The surface covered by the starting binder on its target, a DUF2199 domain-containing protein, spanned several strands, the loops around them and part of a helix near the C-terminus. The binder was a 64-residue miniprotein with three helices. All structures and binding changes described here came from computational prediction rather than laboratory measurement.

Target sequence: MTKSIEYICSCCGKEHEDWPALGFISPLHYNLLSEDDKQKIAELNSDFCIIRYPDQVDRFIRCTLTQKVIDHCEDLDYGLWVSLSENSFQDYLDNYTNENHKAKYFGWLCNHLPDYIFNDSIPTTVYIKTNNQRPEIVPHEDFDHPFVRDYHNGITKTEAERRIASMIESIEKEED

Starting binder: MKFTEEEKETLQIAFKIVKAILKSRDEEKRKILRGILEDLLFEAFHYFDDEVVFILSDLRRRVR

Structure prediction before any mutation:
């Protein structure tokens, strides 16, 4: 008989199953580049992306977004990218190894969650966290979009599970 | 699809690892965690249903 190996939830004290975080490994702007342009004008690593066009430079950092789930003890975590101004990006770089640095930046959301239709860029506040944590982003509440409303109001557990299953299925059906 | 208890346990460990990787700027911590994820994938490749291997492979891709 298999032992019940249930993780005890620290917020409610009940055993329940965790679910995965949903990560994007690069900003959409990088993904749209040809393979040649990725090599020639872009840099990408785990935490930074820079794209150097002839007349502008786009600068991106990897962040997290925590989607509240109303009827579950665990929220749904996303790994997402935002674009920053030159000054904010430089401040982030200059303080990257400072575990005590706290700051707030403006950033544009640079991934499209498949559960929504995105026509305009979503504005966010980017919260730089201490202790070697990736920045957390919060979309601006006054921006009129279903993603923003869902972030601030929360989603159901059933919807969170649907998103997880949908993302796994879409990858399973696609060949790299 | 029904997973065995061993498969569920492996997936739950992988989910926790992926969350920790996604939230950390600490490259050495992420390197250690990615190593554990690779060990889980190796085990799944040899002993578990292909769906487990697919899920673990997908998780690995998302946390680089």
């Amino acid at each position: 008989m298999t032992k019940s190996i249930e993780y005890i939830c620290s917020c409610c004290g009940k055993e329940h199953e965790d679910w995965p975080a949903l990560g994007f490994i690069s900003p959409l702007h990088y993904n749209l580049l040809s393979e040649d342009d990725k090599q020639k004008i872009a840099e990408l690593n785990s935490d930074f992306c820079i794209i150097r066009y002839p007349d502008q430079v786009d600068r991106f950092i990897r962040c997290t977004l925590t989607q509240k789930v109303i009827d579950h003890c665990e929220d749904l975590d996303y790994g997402l990218w935002v674009s920053l101004s030159e000054n904010s990006f430089q401040d982030y770089l200059d303080n990257y190894t400072n575990e005590n640095h706290k700051a707030k930046y403006f950033g544009w959301l640079c991934n499209h969650l498949p559960d929504y239709i995105f026509n305009d860029s979503i504005p966010t506040t980017v919260y730089i966290k201490t202790n070697n944590q990736r920045p957390e982003i919060v979309p601006h509440e006054d921006f009129d979009h279903p993603f923003v409303r869902d972030y601030h109001n929360g989603i159901t557990k059933t919807e969170a599970e649907r998103r997880i299953a949908s993302m796994i299925e879409s990858i399973e059906k696609e060949e790299d | 699809m029904k997973f065995t208890e061993e498969e569920k346990e492996t997936l739950q460990i992988a989910f926790k690892i992926v969350k920790a990787i996604l939230k950390s700027r600490d490259e050495e911590k992420r390197k250690i965690l990615r190593g554990i994820l690779e060990d889980l994938l190796f085990e799944a490749f040899h002993y578990f249903d292909d769906e487990v291997v697919f899920i673990l492979s997908d998780l690995r891709r998302r946390v680089r």

The binder's first helix lay along target Asp18 to Ala21, the following loop met target Asn132 to Arg134, and its third helix reached target Met167 and Ile171. Each candidate was made from the baseline, the best binder up to that point, and compared with it.

Arg25Leu/Glu51Asp reduced predicted binding. In the binder's loop, Arg25 had rested against target Tyr96 and Asn132 to Arg134, with hydrogen bonds to the target backbone, while Glu51 in the third helix had sat near the like charge of target Glu172. The binder adopted a different pose in which neither new residue held a steady contact. Losing the loop anchor was a plausible cause, though the mutations were not separated.

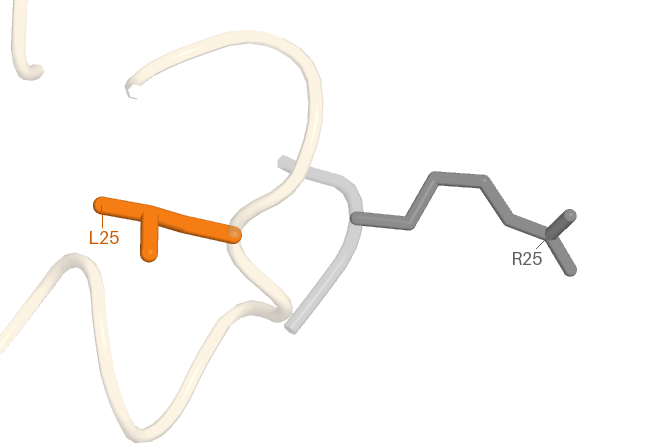
Arg25Leu, with the old binder laid onto the new pose, the old side chain gray and the new one orange; target residues, blue in other close-ups, are too distant to appear. Dashes in these pictures mark polar contacts in a single prediction; the text counts only contacts that most of the models share.

With Arg62Ser alone, predicted affinity decreased sharply. The arginine, near the end of the third helix, had lain against target Gly23, Met167 and Ile171, and with serine the binder could not be placed reliably. The long side chain probably helped to anchor this particular design.

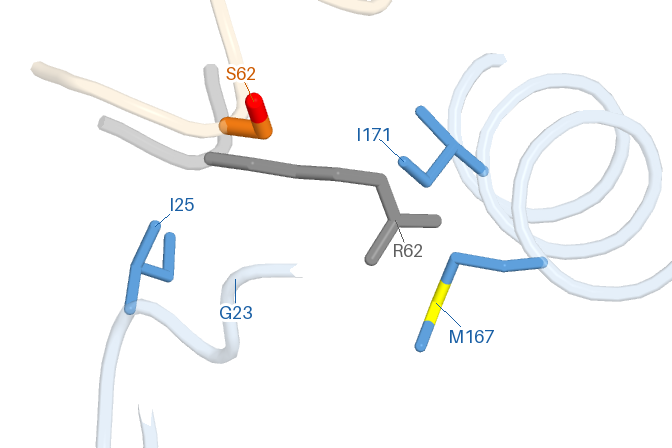
Arg62Ser beside target Gly23, Ile25, Met167 and Ile171.

Lys23Leu/Arg62Ala also greatly reduced predicted binding. Leucine could not preserve the salt bridge from the first helix to target Asp77, and alanine lacked the arginine's reach toward the target helix. No dependable pose emerged, and either loss could have been responsible.

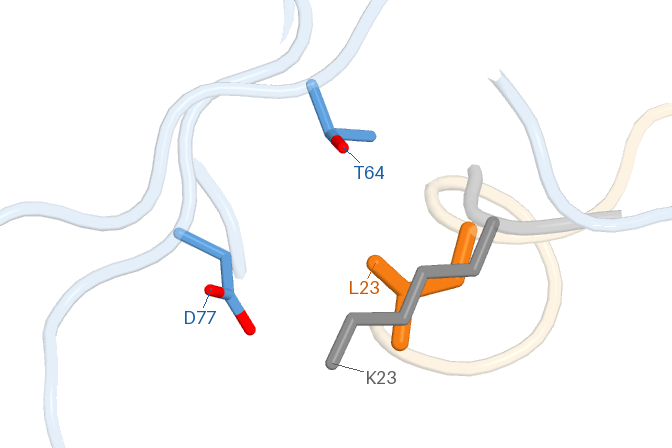
Lys23Leu beside target Thr64 and Asp77.

Predicted affinity decreased with Leu22Ile/Arg61Phe. In the first helix, isoleucine kept the contact with target Ala21 and the backbone hydrogen bond to target Arg134, but no longer touched target Gly79. In the third, phenylalanine settled against target Ile25, which the arginine had only grazed. The added hydrophobic contact was evidently not enough to make the pair useful.

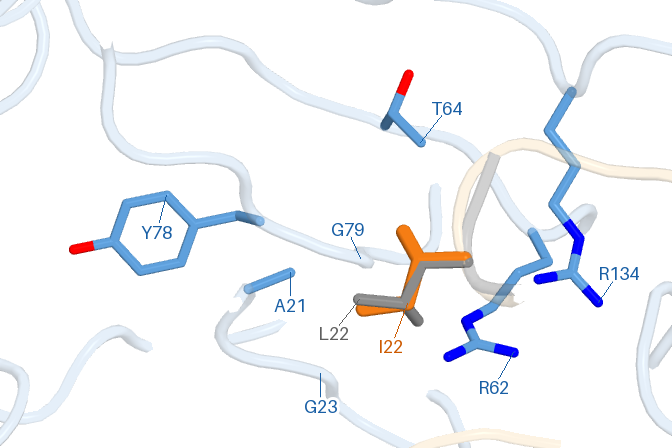
Leu22Ile among target Ala21, Tyr78, Gly79 and Arg134.

Leu22Val improved predicted binding and became the baseline. Valine also retained target Ala21 and Arg134 while giving up target Gly79, so these local contacts did not explain the gain. The smaller side chain may have let the binder settle differently: binder Phe3 now met target Tyr7, and binder Glu51 no longer sat near target Glu172, although a backbone hydrogen bond from binder Arg62 was lost.

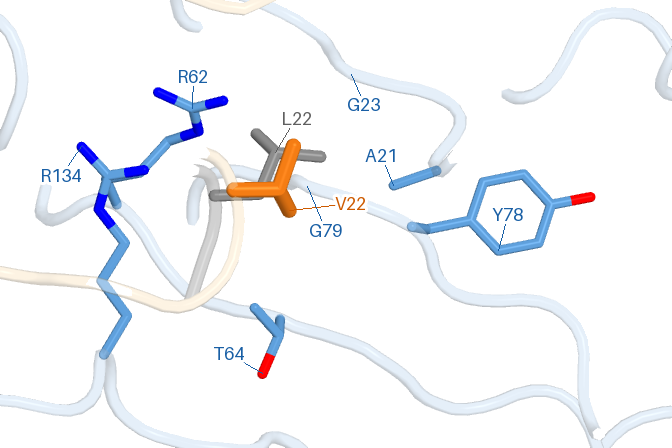
Leu22Val among target Ala21, Tyr78, Gly79 and Arg134.

Gln12Arg/Glu51Gln left predicted binding essentially unchanged. Position 12, in the first helix, traded a hydrogen bond to target Glu17 for a salt bridge with target Asp18, while position 51 largely withdrew from target Met1 and Lys3. The effects may have canceled, and neither mutation was kept.

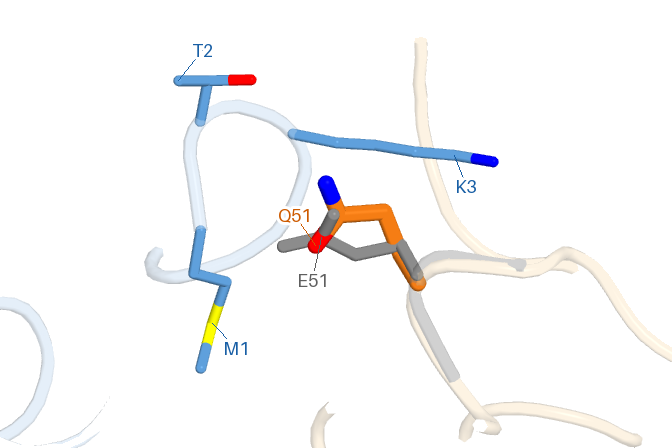
Glu51Gln beside target Met1, Thr2 and Lys3.

Lys8Arg made no appreciable difference to predicted affinity. Arginine reached from the first helix onto target Tyr7, which lysine had only brushed. Although arginine often pairs well with aromatic rings, this contact seemed to add little, and the lysine stayed.

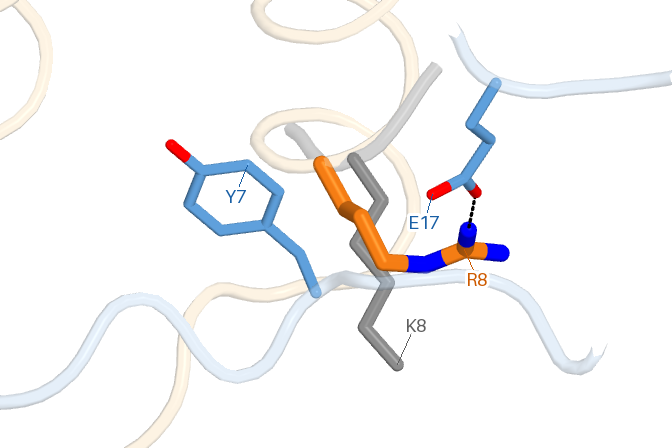
Lys8Arg beside target Tyr7 and Glu17.

Predicted binding was greatly reduced by Leu11Trp/Phe15Leu. In the first helix, Phe15 had nestled against target Ile8, Trp19 and Pro20, whereas Leu11 had scarcely reached target Tyr7. The candidate had no reliable placement. Removing an aromatic ring from that hydrophobic patch was a likely cause, but the bulky tryptophan could also have interfered.

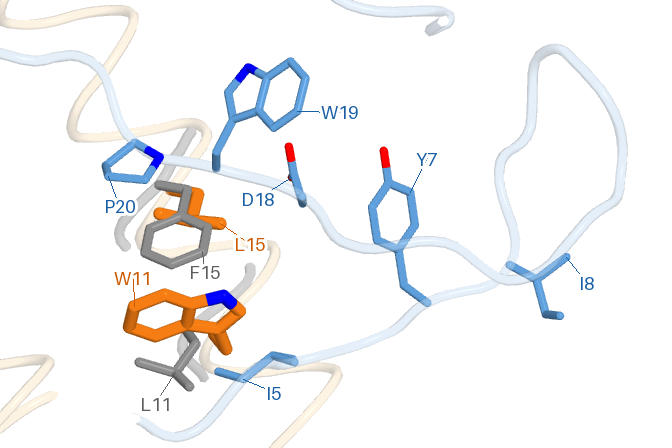
Leu11Trp/Phe15Leu with target Tyr7, Ile8, Trp19 and Pro20.

With Lys23Arg/Asp58Ser, predicted affinity increased, and both mutations joined Val22 in the baseline. Arg23 preserved the salt bridge to target Asp77 and the backbone hydrogen bond with target Arg134. In the third helix, Asp58 had leaned on target Ile171; serine instead lay against target Ile168 and hydrogen-bonded to its backbone. Binder Leu11 also gained contact with target Ile8. A small neutral side chain may have suited this hydrophobic stretch of target helix better than a carboxylate, though neither mutation was tested alone.

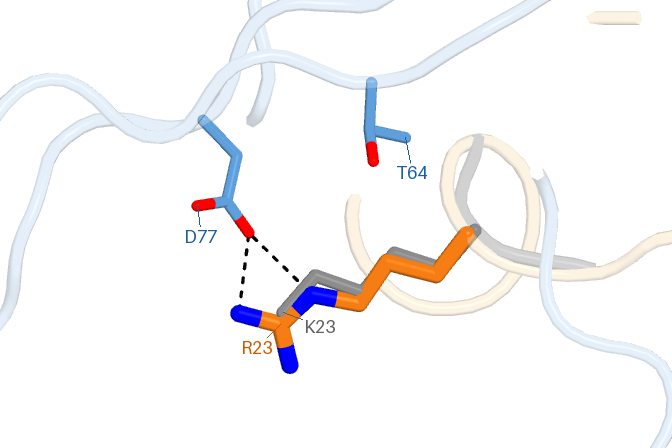
Lys23Arg beside target Thr64 and Asp77.

Leu11Tyr/Arg62Lys reduced predicted binding. Tyrosine exchanged the contact with target Ile8 for target Ile5 and a hydrogen bond to the backbone of target Glu6. Lysine still touched target Met167, but lost the hydrogen bond to its backbone and the contact with target Gly23. Binder Phe3, Phe15 and Lys19 lost interactions too, suggesting a wider disturbance.

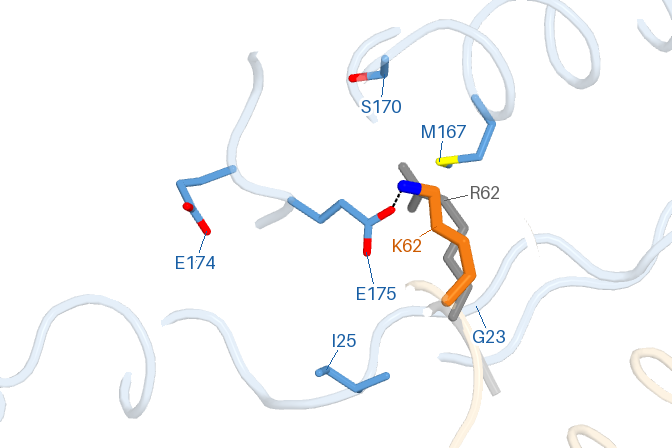
Arg62Lys with target Gly23, Ile25, Met167 and Ser170.

Predicted affinity held about level with Phe3Leu/Arg64Glu, which was not carried forward. Near the binder's N-terminus, leucine kept target Tyr7 but let go of target Lys3 and Ile8. At the other end, glutamate kept target Ile25 but left target Ser46, which gained a hydrogen bond from binder Arg30. Both ends appeared fairly tolerant.

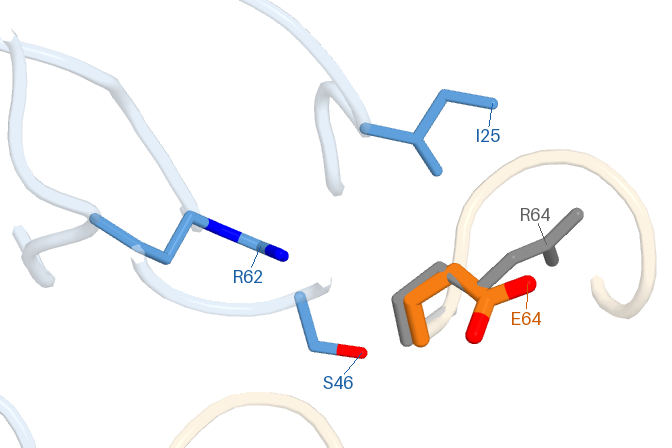
Arg64Glu beside target Ile25, Ser46 and Arg62.

Val18Thr/Arg25Lys improved predicted binding, and the pair entered the baseline. Valine in the first helix had simply rested on target Ala21, whereas threonine, similar in shape but bearing a hydroxyl, hydrogen-bonded to that residue's backbone. Lys25 reproduced the arginine's loop contacts, and the backbone of binder Arg64 gained a hydrogen bond to target Arg62. The threonine bond was an appealing explanation, but its contribution was not isolated.

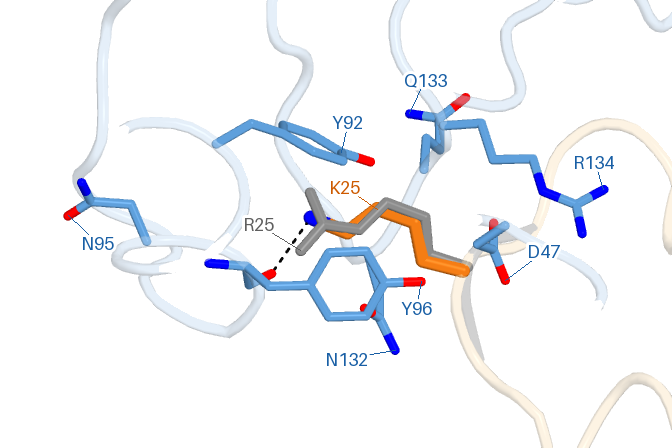
Arg25Lys among target Tyr96, Asn132, Gln133 and Arg134.

Phe15Tyr/Arg62Ser decreased predicted affinity. Tyrosine stayed on target Asp18 to Pro20 but lost target Ile8. Serine touched target Gly23 and Ile171, without the arginine's hydrogen bonds to target Met167 and Ser170. Contacts from binder Lys8, Lys16 and Phe54 also disappeared, and either mutation might have loosened the fit.

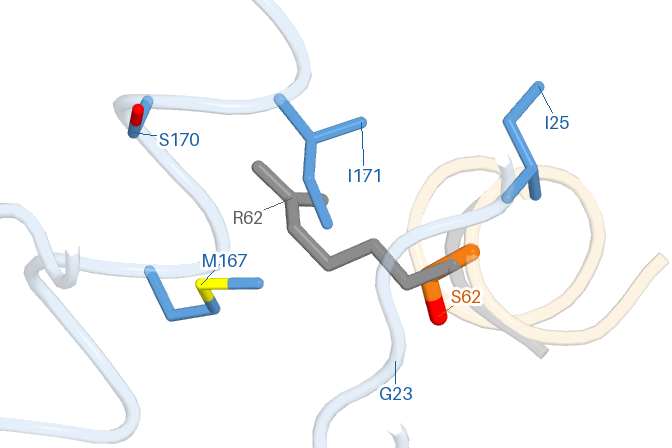
Arg62Ser with target Gly23, Met167, Ser170 and Ile171.

For Phe42Glu/Arg62Ser, predicted binding was about unchanged, so the baseline stood. Position 42, in the second helix, had no lasting target contact before or after, and serine again met target Gly23 and Ile171. Binder Arg62 thus seemed less critical than in the starting design. This cast suspicion on Tyr15 in the previous candidate, although an indirect benefit from Glu42 could not be excluded.

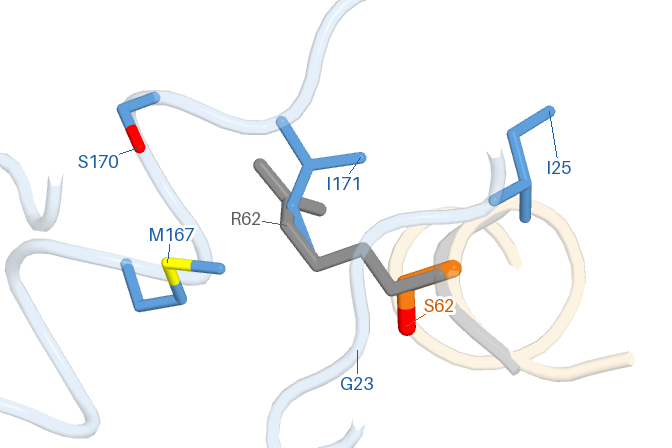
Arg62Ser near target Gly23, Ile25, Met167, Ser170 and Ile171.

Met1Ile/Arg23Glu brought a large decrease in predicted affinity. Binder Met1 had touched target Lys3, and Arg23 had paired with target Asp77. The pose changed, leaving both new residues without a steady partner. Repulsion between the glutamate and that aspartate was the likeliest explanation, though not one tested separately.

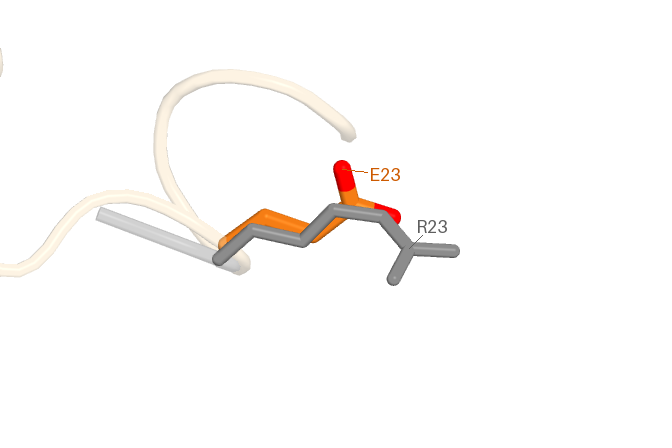
Arg23Glu, with the old binder laid onto the new pose and no target residue near enough to draw.

Predicted binding was reduced with Val22Ile/Arg62Glu. Isoleucine extended beyond target Ala21 to target Tyr78 and Gly79, while glutamate stayed against target Gly23 and Met167 without the arginine's hydrogen bonds. Binder Phe54 and Ser58 lost their hold on target Glu169 and Ile168, respectively. Extra bulk or the reversed charge may have unsettled the third helix.

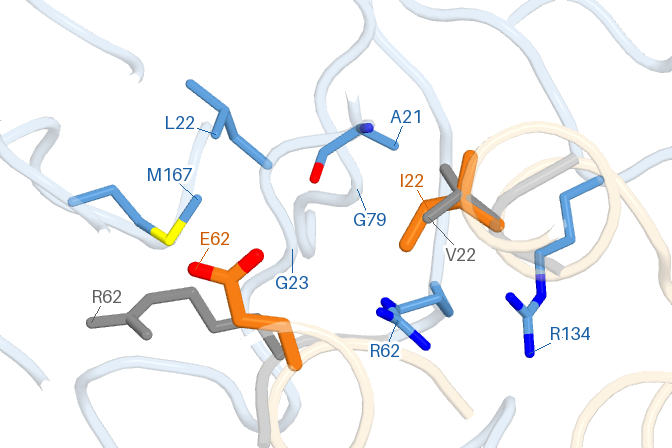
Val22Ile/Arg62Glu with target Ala21, Gly23, Gly79, Arg134 and Met167.

Gln12Leu/Arg64Ala left predicted affinity much the same and was not retained. Leucine replaced hydrogen bonds to the backbone of target Ile8 and Asp18 with packing against target Ile5, Tyr7 and Asp18, apparently an even trade. Alanine kept the hydrogen bond to target Arg62, which needed only the binder's backbone.

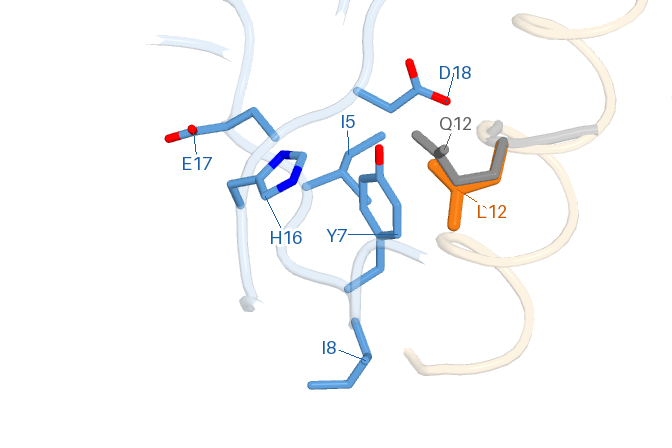
Gln12Leu among target Ile5, Tyr7, Ile8, Glu17 and Asp18.

With Lys16Trp/Glu51Ala, predicted binding was severely reduced. Lys16 in the first helix had lain against target Asp18, and Glu51 against target Lys3. Each mutation removed a charge complementary to its neighbor, which may explain why no trustworthy pose was found, though the tryptophan's size could also have mattered.

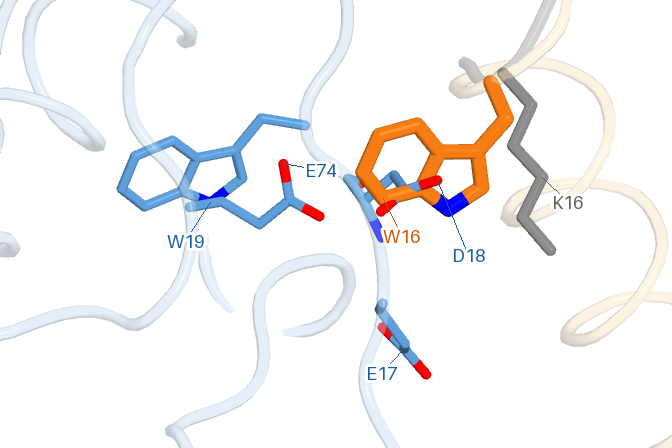
Lys16Trp, laid onto the earlier design's pose, beside target Glu17, Asp18, Trp19 and Glu74.

The best design overall carried Val18Thr/Leu22Val/Lys23Arg/Arg25Lys/Asp58Ser. Its predicted binding was greatly improved over the start, and its interface was modeled with confidence.

Final binder: MKFTEEEKETLQIAFKITKAIVRSKDEEKRKILRGILEDLLFEAFHYFDDEVVFILSSLRRRVR

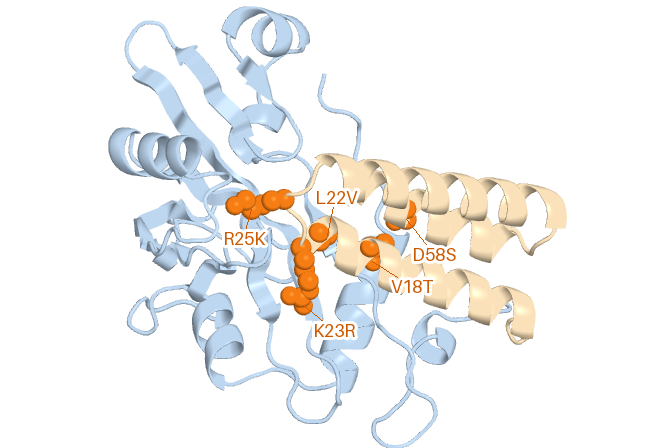
The whole final complex, with the target pale blue, the binder pale orange and side chains that differ from the start as orange spheres.

Taken together, the predictions favored a first helix with phenylalanine at position 15 against target Trp19 and Pro20, compact valine at 22 beside target Ala21, and a positive charge at 23 for target Asp77. In the loop, they favored a long basic side chain at 25, lying along target Tyr96 and Asn132 to Arg134. Small hydroxyl-bearing residues at binder positions 18 and 58 reached the target backbone, though each was supported only as part of a pair. Arginine was the safest choice at binder position 62, while 3, 8, 12 and 64 allowed some variation. On evidence mostly from paired mutations, the predictions argued against acidic or hydrophobic residues at 23, leucine at 25, isoleucine at 22, replacing Phe15, and stripping the charges from 16 and 51 together.